A helical minibinder against the repressor YtrA

The surface that the binder covers on YtrA, an HTH-type transcriptional repressor from Actinomycetota, is mostly helical. Helices toward the C-terminus present aliphatic and aromatic side chains among threonines and charged groups, while a loop and helix near the N-terminus add a more polar patch.

Target sequence: MIHFTVSPSSGVPPYLQLVHQVEQAIRLGHLTRGDRLPTVKEVARMVAVNPNTVLKAYRELEHKGLAQGRPGRGTFVAAEAADPVPEARLRELQDSLAGWIRSARAAGLDADGMTGLFTAALTDTTSKGDDV

The binder has 65 residues, with two helices joined by a loop.

Starting sequence: SSFRERFLARQAEYVDPGEAELRARKARREAAGESGALTEEDLDDLAQILWNGLLAAIQFRRENQ

Here is the predicted structure of the unmutated complex.
């Protein structure tokens, strides 16, 4: 089951954050055609939002052709990634991250230290997309 | 504010549900008089937490570019 998150102070409406997470999960092959999405109630509880917010997200996914409701059966992923990351490659990247975490523990970092160092690296990479 | 400042603010507010469970689990071990050291389960959860944070950062950049 996909694990959703919502940032209440994001500049992006919560329903659109949910839509984008499904899109990204499909892109990365974490969701594939035929996979069942969590129910509206399950998601609303998971991320503490109004069920109508989740319903709006699911309707937007249907509008985009990424999901399809089946009466009495739930909502299902309706699309495949157009250009998926190969599963073996993705597994290699996830293993590398796990290895990094174990090295960081060996170097004496605690969980907050690991998170902080990782976030700083992400910030530098995303901030420096402009080559100058 | 700059993209960097907005990204850092978003990351400071970002709360992964797995992070809360990791902290709660660690606190329970410490309250029971056990070691507070990171277990293998903690490291597996951290890997997922950081992976989710990466995905969120990519999405934030797309939405704010």
């Amino acid at each position: 089951m996909i694990h959703f998150t919502v940032s209440p102070s994001s500049g992006v409406p919560p329903y659109l954050q949910l839509v984008h997470q499904v899109e990204q999960a499909i892109r990365l092959g974490h969701l594939t055609r035929g996979d069942r999405l969590p129910t509206v109630k399950e998601v609303a509880r998971m991320v503490a939002v109004n069920p109508n917010t989740v319903l709006k997200a699911y309707r937007e996914l249907e509008h985009k052709g990424l999901a399809q409701g089946r009466p009495g059966r739930g909502t299902f992923v309706a699309a495949e990634a157009a250009d998926p990351v190969p599963e073996a490659r993705l597994r290699e990247l996830q293993d590398s991250l796990a290895g990094w975490i174990r090295s960081a523990r060996a170097a004496g970092l605690d969980a907050d230290g690991m998170t902080g160092l990782f976030t700083a690296a992400l910030t530098d990479t995303t901030s420096k997309g402009d080559d100058v | 504010s700059s993209f960097r400042e907005r990204f850092l603010a978003r990351q400071a507010e970002y709360v992964d549900p797995g992070e809360a469970e990791l902290r709660a689990r660690k606190a329970r071990r410490e309250a029971a008089g056990e070691s507070g050291a990171l277990t293998e389960e903690d490291l597996d959860d951290l890997a997922q937490i950081l992976w989710n944070g990466l995905l969120a950062a990519i999405q934030f950049r797309r939405e704010n570019q």

All structures here are predicted, and differences in binding are computed from them rather than measured. Each variant is made from the best design so far, called the parent, and compared with it.

The predicted affinity of the Asp44→Gly/Ile58→Lys variant comes out behind that of the starting design. Neither has a reliable placement on the target, so contacts cannot explain the difference. Both changes lie in the second helix, where glycine may loosen the backbone and lysine puts a charge in place of a hydrophobic group.

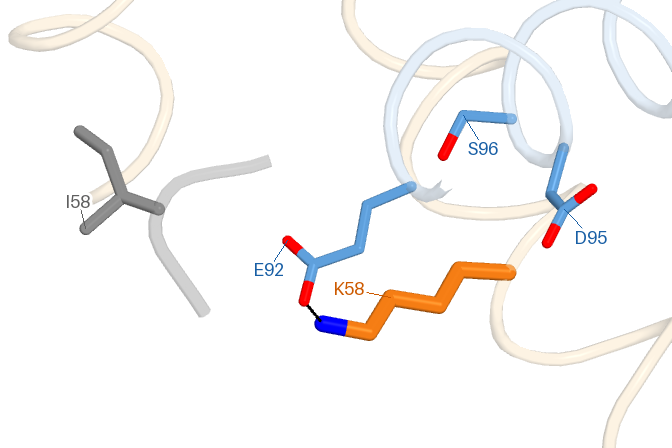
Ile58→Lys near target Glu92, Asp95 and Ser96, with the parent laid onto the variant's pose, the old side chain gray, the new one orange and target residues blue. The close-ups each come from a single predicted structure, whose polar contacts are dashed; the text goes by what most predictions agree on, which may be fewer bonds.

Relative to the parent, Glu13→Pro/Leu50→Pro weakens the modelled association. The binding mode remains undefined. Each helix receives a proline, which lacks the amide hydrogen needed for helical hydrogen bonding, so damage to the fold is a plausible cause.

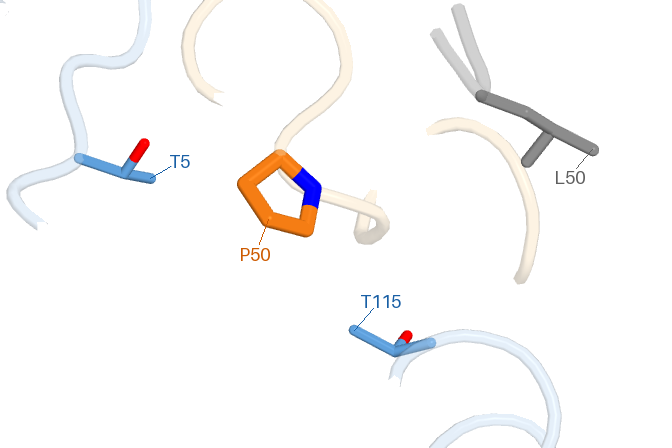
Leu50→Pro with target Thr5 and Thr115, the parent laid onto the variant's pose.

Leu54→Met appears inconsequential for predicted binding. One hydrophobic side chain in the second helix gives way to a more flexible one of similar size, and the binder still finds no definite position. The starting design remains the parent.

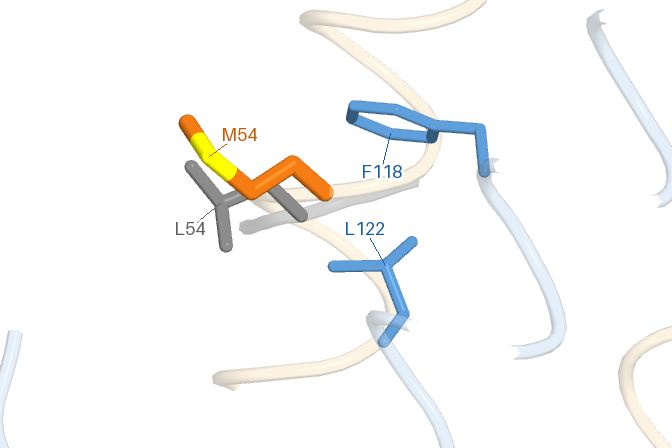
Leu54→Met with target Phe118 and Leu122.

The Ala47→Val variant is predicted to be a stronger binder than the parent. The complex now has a well-defined arrangement, in which the valine, on the second helix, rests against target Ala98 and Ile101. Its extra methyl groups probably fill space on this nonpolar surface that alanine cannot reach. Val47 is carried forward.

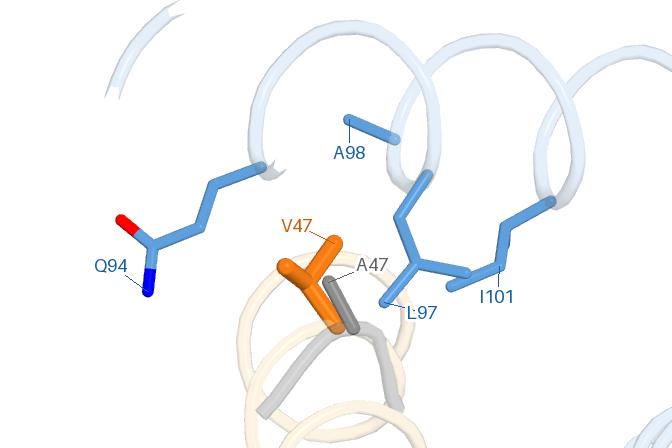
Ala47→Val with target Gln94, Leu97, Ala98 and Ile101.

Under Leu38→Phe, computed affinity for the target goes down sharply. In the parent this loop leucine only grazes target Arg105, Leu109, Ala111 and Met114; with phenylalanine, the binder can no longer be placed reliably. Light contact need not mean spare room, and the rigid ring may fit poorly here.

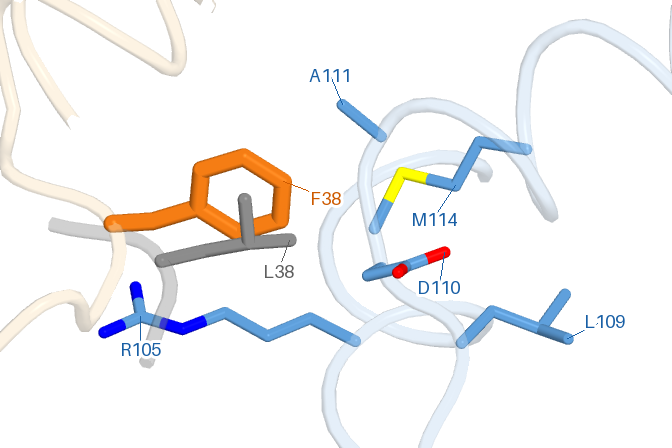
Leu38→Phe with target Arg105, Leu109, Ala111 and Met114.

The prediction classes Glu63→Lys as strongly affinity-reducing. The glutamate, near the end of the second helix, lies against target Val12 and His20 and forms a hydrogen bond with the histidine. Lysine reverses the charge and cannot accept a hydrogen bond, which may be why the variant has no settled orientation.

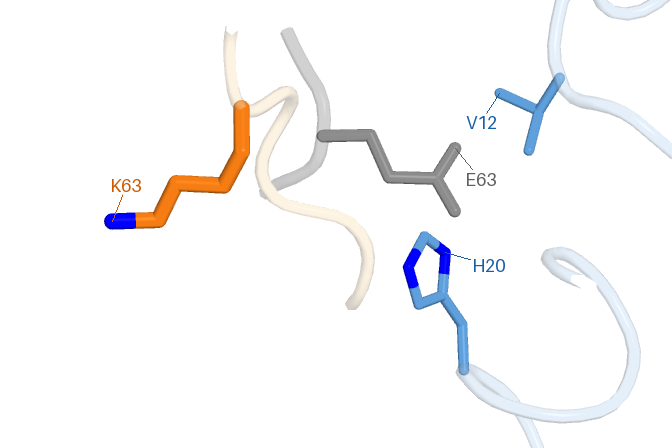
Glu63→Lys with target Val12 and His20, the variant laid onto the parent's pose.

Set against the parent, the modelled affinity of Arg4→Tyr/Leu55→Tyr falls far behind. Arg4, on the binder's first helix, meets target Thr123 and Ser127 and forms a salt bridge with Asp124, while binder Leu55 sits against target Gln24 and Leu28. The variant's placement is uncertain. Lost charge at one site or added bulk at the other could be responsible.

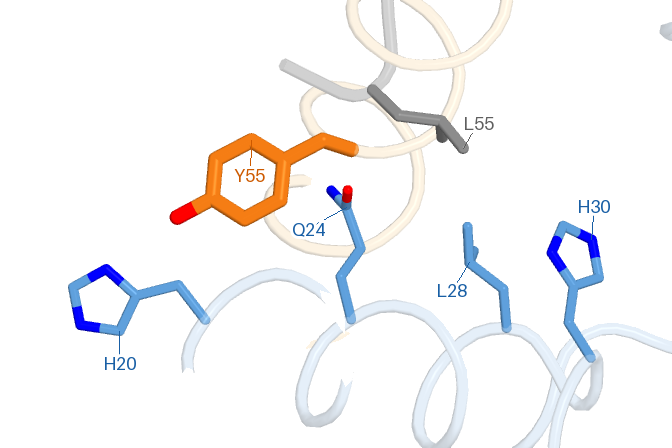
Leu55→Tyr with target His20, Gln24, Leu28 and His30, the variant laid onto the parent's pose.

Leu46→Gln/Arg61→Phe weakens the predicted association relative to the parent. On the parent's second helix, Leu46 touches target Ala111, and Arg61 lies against target Thr126 while hydrogen bonding to the backbone of Thr125 and Thr126. No dependable arrangement emerges for the variant. Glutamine makes a nonpolar contact polar and phenylalanine cannot supply those hydrogen bonds, so either may contribute.

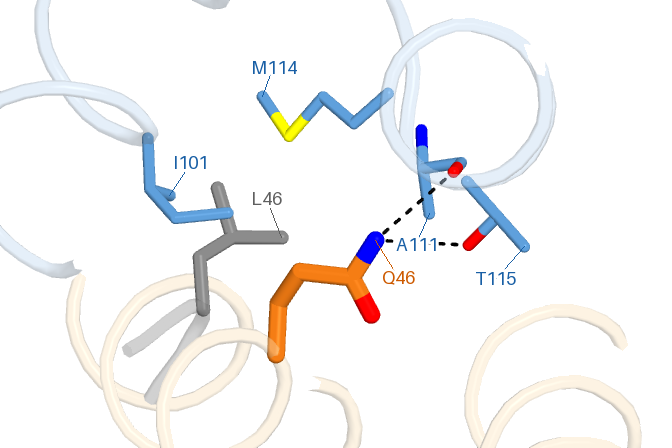
Leu46→Gln with target Ile101, Ala111, Met114 and Thr115.

Trp51→Leu appears beneficial to computed binding. At this second-helix position, leucine meets the same target residues as tryptophan: Leu90, Leu93, Gln94 and Leu97. The binder shifts, however. Its Glu13 gains packing and a hydrogen bond with target His20, and its Tyr14 reaches target Gln24, while its Phe7 leaves target Leu122 and Thr126. The smaller side chain may let the helices seat better. Leu51 joins Val47 in the parent.

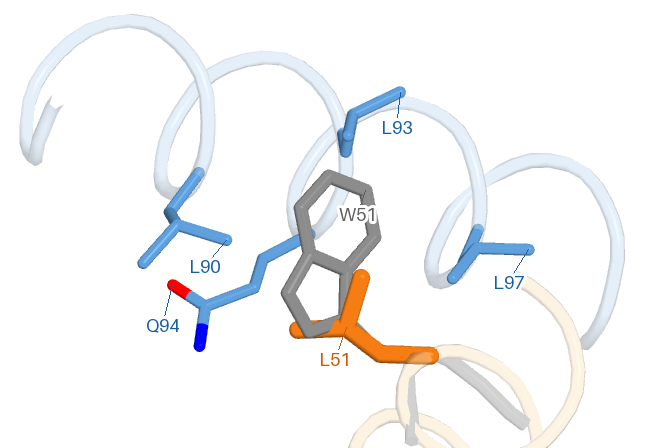
Trp51→Leu with target Leu90, Leu93, Gln94 and Leu97, the previous parent laid onto the new pose.

The Glu19→Met/Glu40→Met variant is expected to bind more strongly than the parent. Glu19, on the binder's first helix, holds a negative charge near target Asp112, whereas methionine nestles against target Ala111, Asp112 and Thr115. On the second helix, Glu40 gives up a salt bridge with target Arg102, and Met40 finds no lasting partner.

The binder shifts again, bringing its Phe7, Gln11 and Tyr14 against target Leu122, Thr119 and His20, respectively. Its Arg10 moves away from the like charge of target Arg27, although its Gln48 loses a hydrogen bond to target Gln94 and its Leu51 leaves target Leu93. Relief of repulsion is a reasonable explanation, but neither change is tested alone. Both are carried forward.

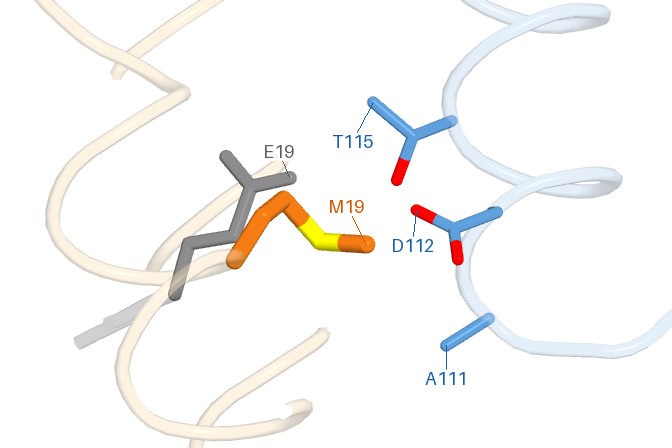
Glu19→Met with target Ala111, Asp112 and Thr115, the previous parent laid onto the new pose.

With Gln11→Asn, predicted affinity drops steeply. The first-helix glutamine lies against target Thr119, whereas the shorter asparagine touches Leu122, and binder Phe7 loses target Thr123. New contacts elsewhere, including a salt bridge from binder Arg62 to target Asp83, apparently do not compensate. The reach of glutamine may matter for seating this helix.

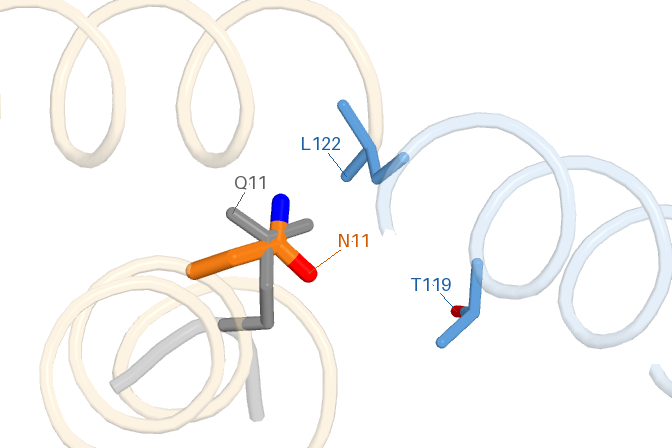
Gln11→Asn with target Thr119 and Leu122.

Arg61→Ser is classed as strongly affinity-reducing in the prediction. Arginine rests on target Thr126, but serine keeps no consistent contact. The binder moves, and despite some new packing, its Phe7, Gln11 and Tyr14 part from target Thr123, Thr119 and Gln24, respectively. A long side chain near the end of the second helix thus seems to help position the first.

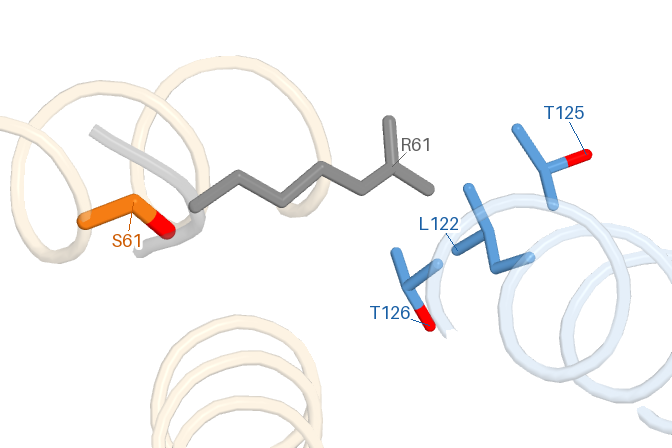
Arg61→Ser with target Leu122, Thr125 and Thr126.

The computed affinity of Val47→Gln/Leu50→Val comes out far behind the parent's. Gln47 keeps valine's contacts with target Ala98 and Ile101 and hydrogen bonds to the backbone of Gln94. Binder Leu50 fits against target Leu97, Trp100, Ile101 and Phe118, but the shorter valine reaches only Leu97 and Phe118. An underfilled hydrophobic patch, the cost of burying an amide, or both could account for the loss.

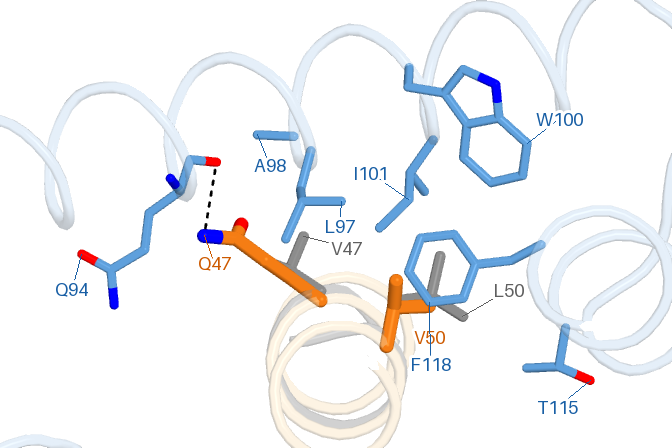
Val47→Gln/Leu50→Val with target Gln94, Leu97, Ala98, Trp100, Ile101 and Phe118.

Relative to the parent, Glu13→Tyr/Arg23→Phe greatly weakens the modelled association. On the parent's first helix, Glu13 touches target His20 and Arg23 forms a salt bridge with target Asp112. With aromatic rings at both positions, the binding mode becomes uncertain. Loss of the charge pair may contribute, though its effect cannot be separated from that of the tyrosine.

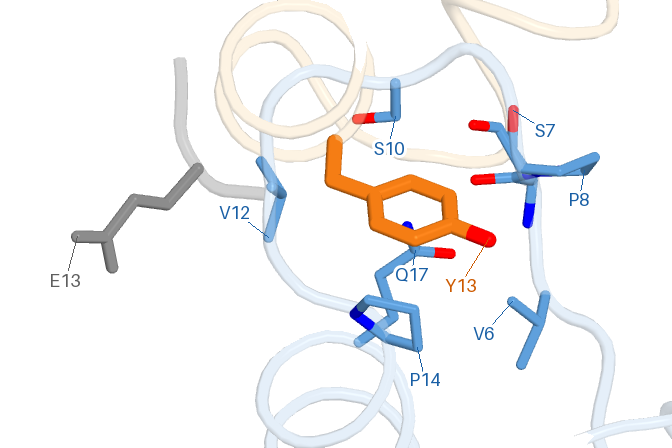
Glu13→Tyr with target Ser7, Ser10, Val12 and Gln17, the variant laid onto the parent's pose.

Leu54→Ile appears to make little difference to predicted binding. Leucine only brushes target Phe118 and Leu122, while isoleucine makes firmer contact with target Leu97 and Phe118. The added packing brings no clear benefit, and the parent keeps leucine. Together with the earlier methionine, this suggests a position tolerant of similarly sized hydrophobic groups.

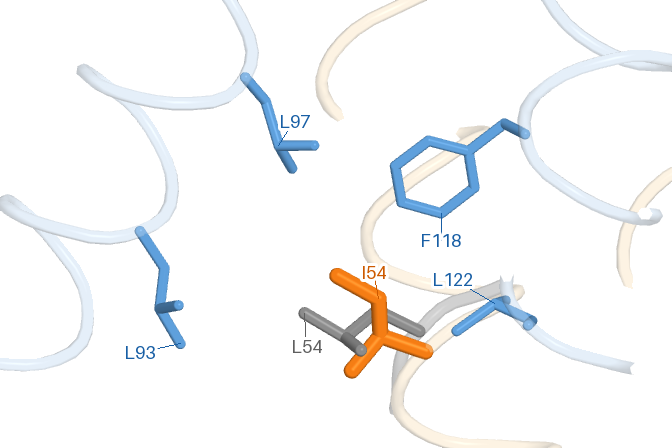
Leu54→Ile with target Leu93, Leu97, Phe118 and Leu122.

The Arg4→Glu/Tyr14→His variant is predicted to be a much weaker binder than the parent. Glu4 retains arginine's contact with target Thr123 and adds a hydrogen bond to Ser127. Binder Tyr14 lies against target His20 and Gln24 and hydrogen bonds to Glu23, whereas histidine scarcely reaches His20 and Glu23. Binder Pro17 and Ala20 also lose target Ser10, and binder Gln59 loses target Arg27. The smaller ring may loosen this region, but the charge reversal at position 4 could also be costly.

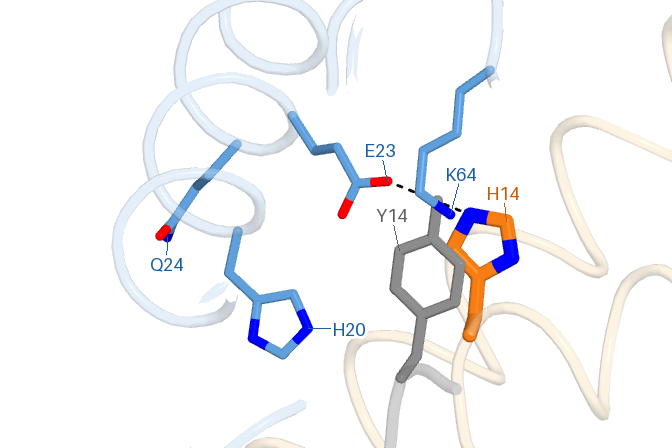
Tyr14→His with target His20, Glu23, Gln24 and Lys64.

The best design overall carries Glu19→Met/Glu40→Met/Ala47→Val/Trp51→Leu. It is predicted to bind far better than the starting design, through a well-defined interface.

Final sequence: SSFRERFLARQAEYVDPGMAELRARKARREAAGESGALTMEDLDDLVQILLNGLLAAIQFRRENQ

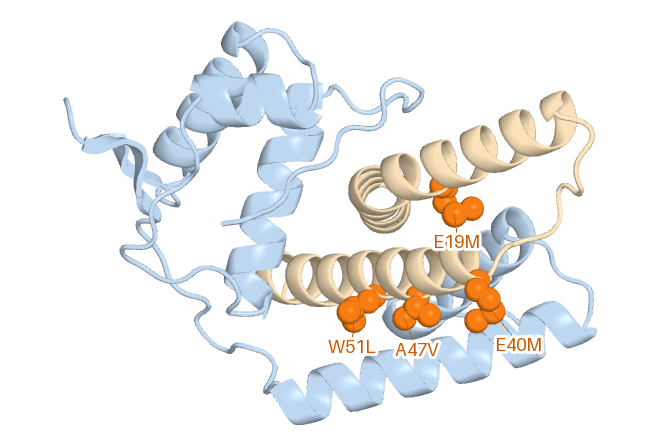
The final complex, with the target pale blue, the binder pale orange and side chains that differ from the start as orange spheres.

The predictions favor a binder whose second helix presents medium-sized aliphatic side chains to YtrA. Binder Leu46, Val47, Leu50 and Leu51 cover the hydrophobic surface around target Leu90, Leu97, Trp100, Ile101 and Phe118, with valine preferred to alanine at 47 and leucine to tryptophan at 51. Position 54 is more permissive. Along the target's C-terminal helix, where binder Phe7 also lies, the long polar side chains of binder Gln11 and Arg61 are favored over shorter ones.

Evidence from paired changes is less direct. It favors an uncharged binder residue at 19 and a positive one at 23 beside target Asp112, with binder Tyr14 and Leu55 against the target helix bearing His20, Gln24 and Leu28. The predictions argue against phenylalanine at loop position 38 and lysine at 63, each tested in an earlier parent, and more tentatively against proline or glycine within the helices and polar or shortened side chains in the hydrophobic center of the interface.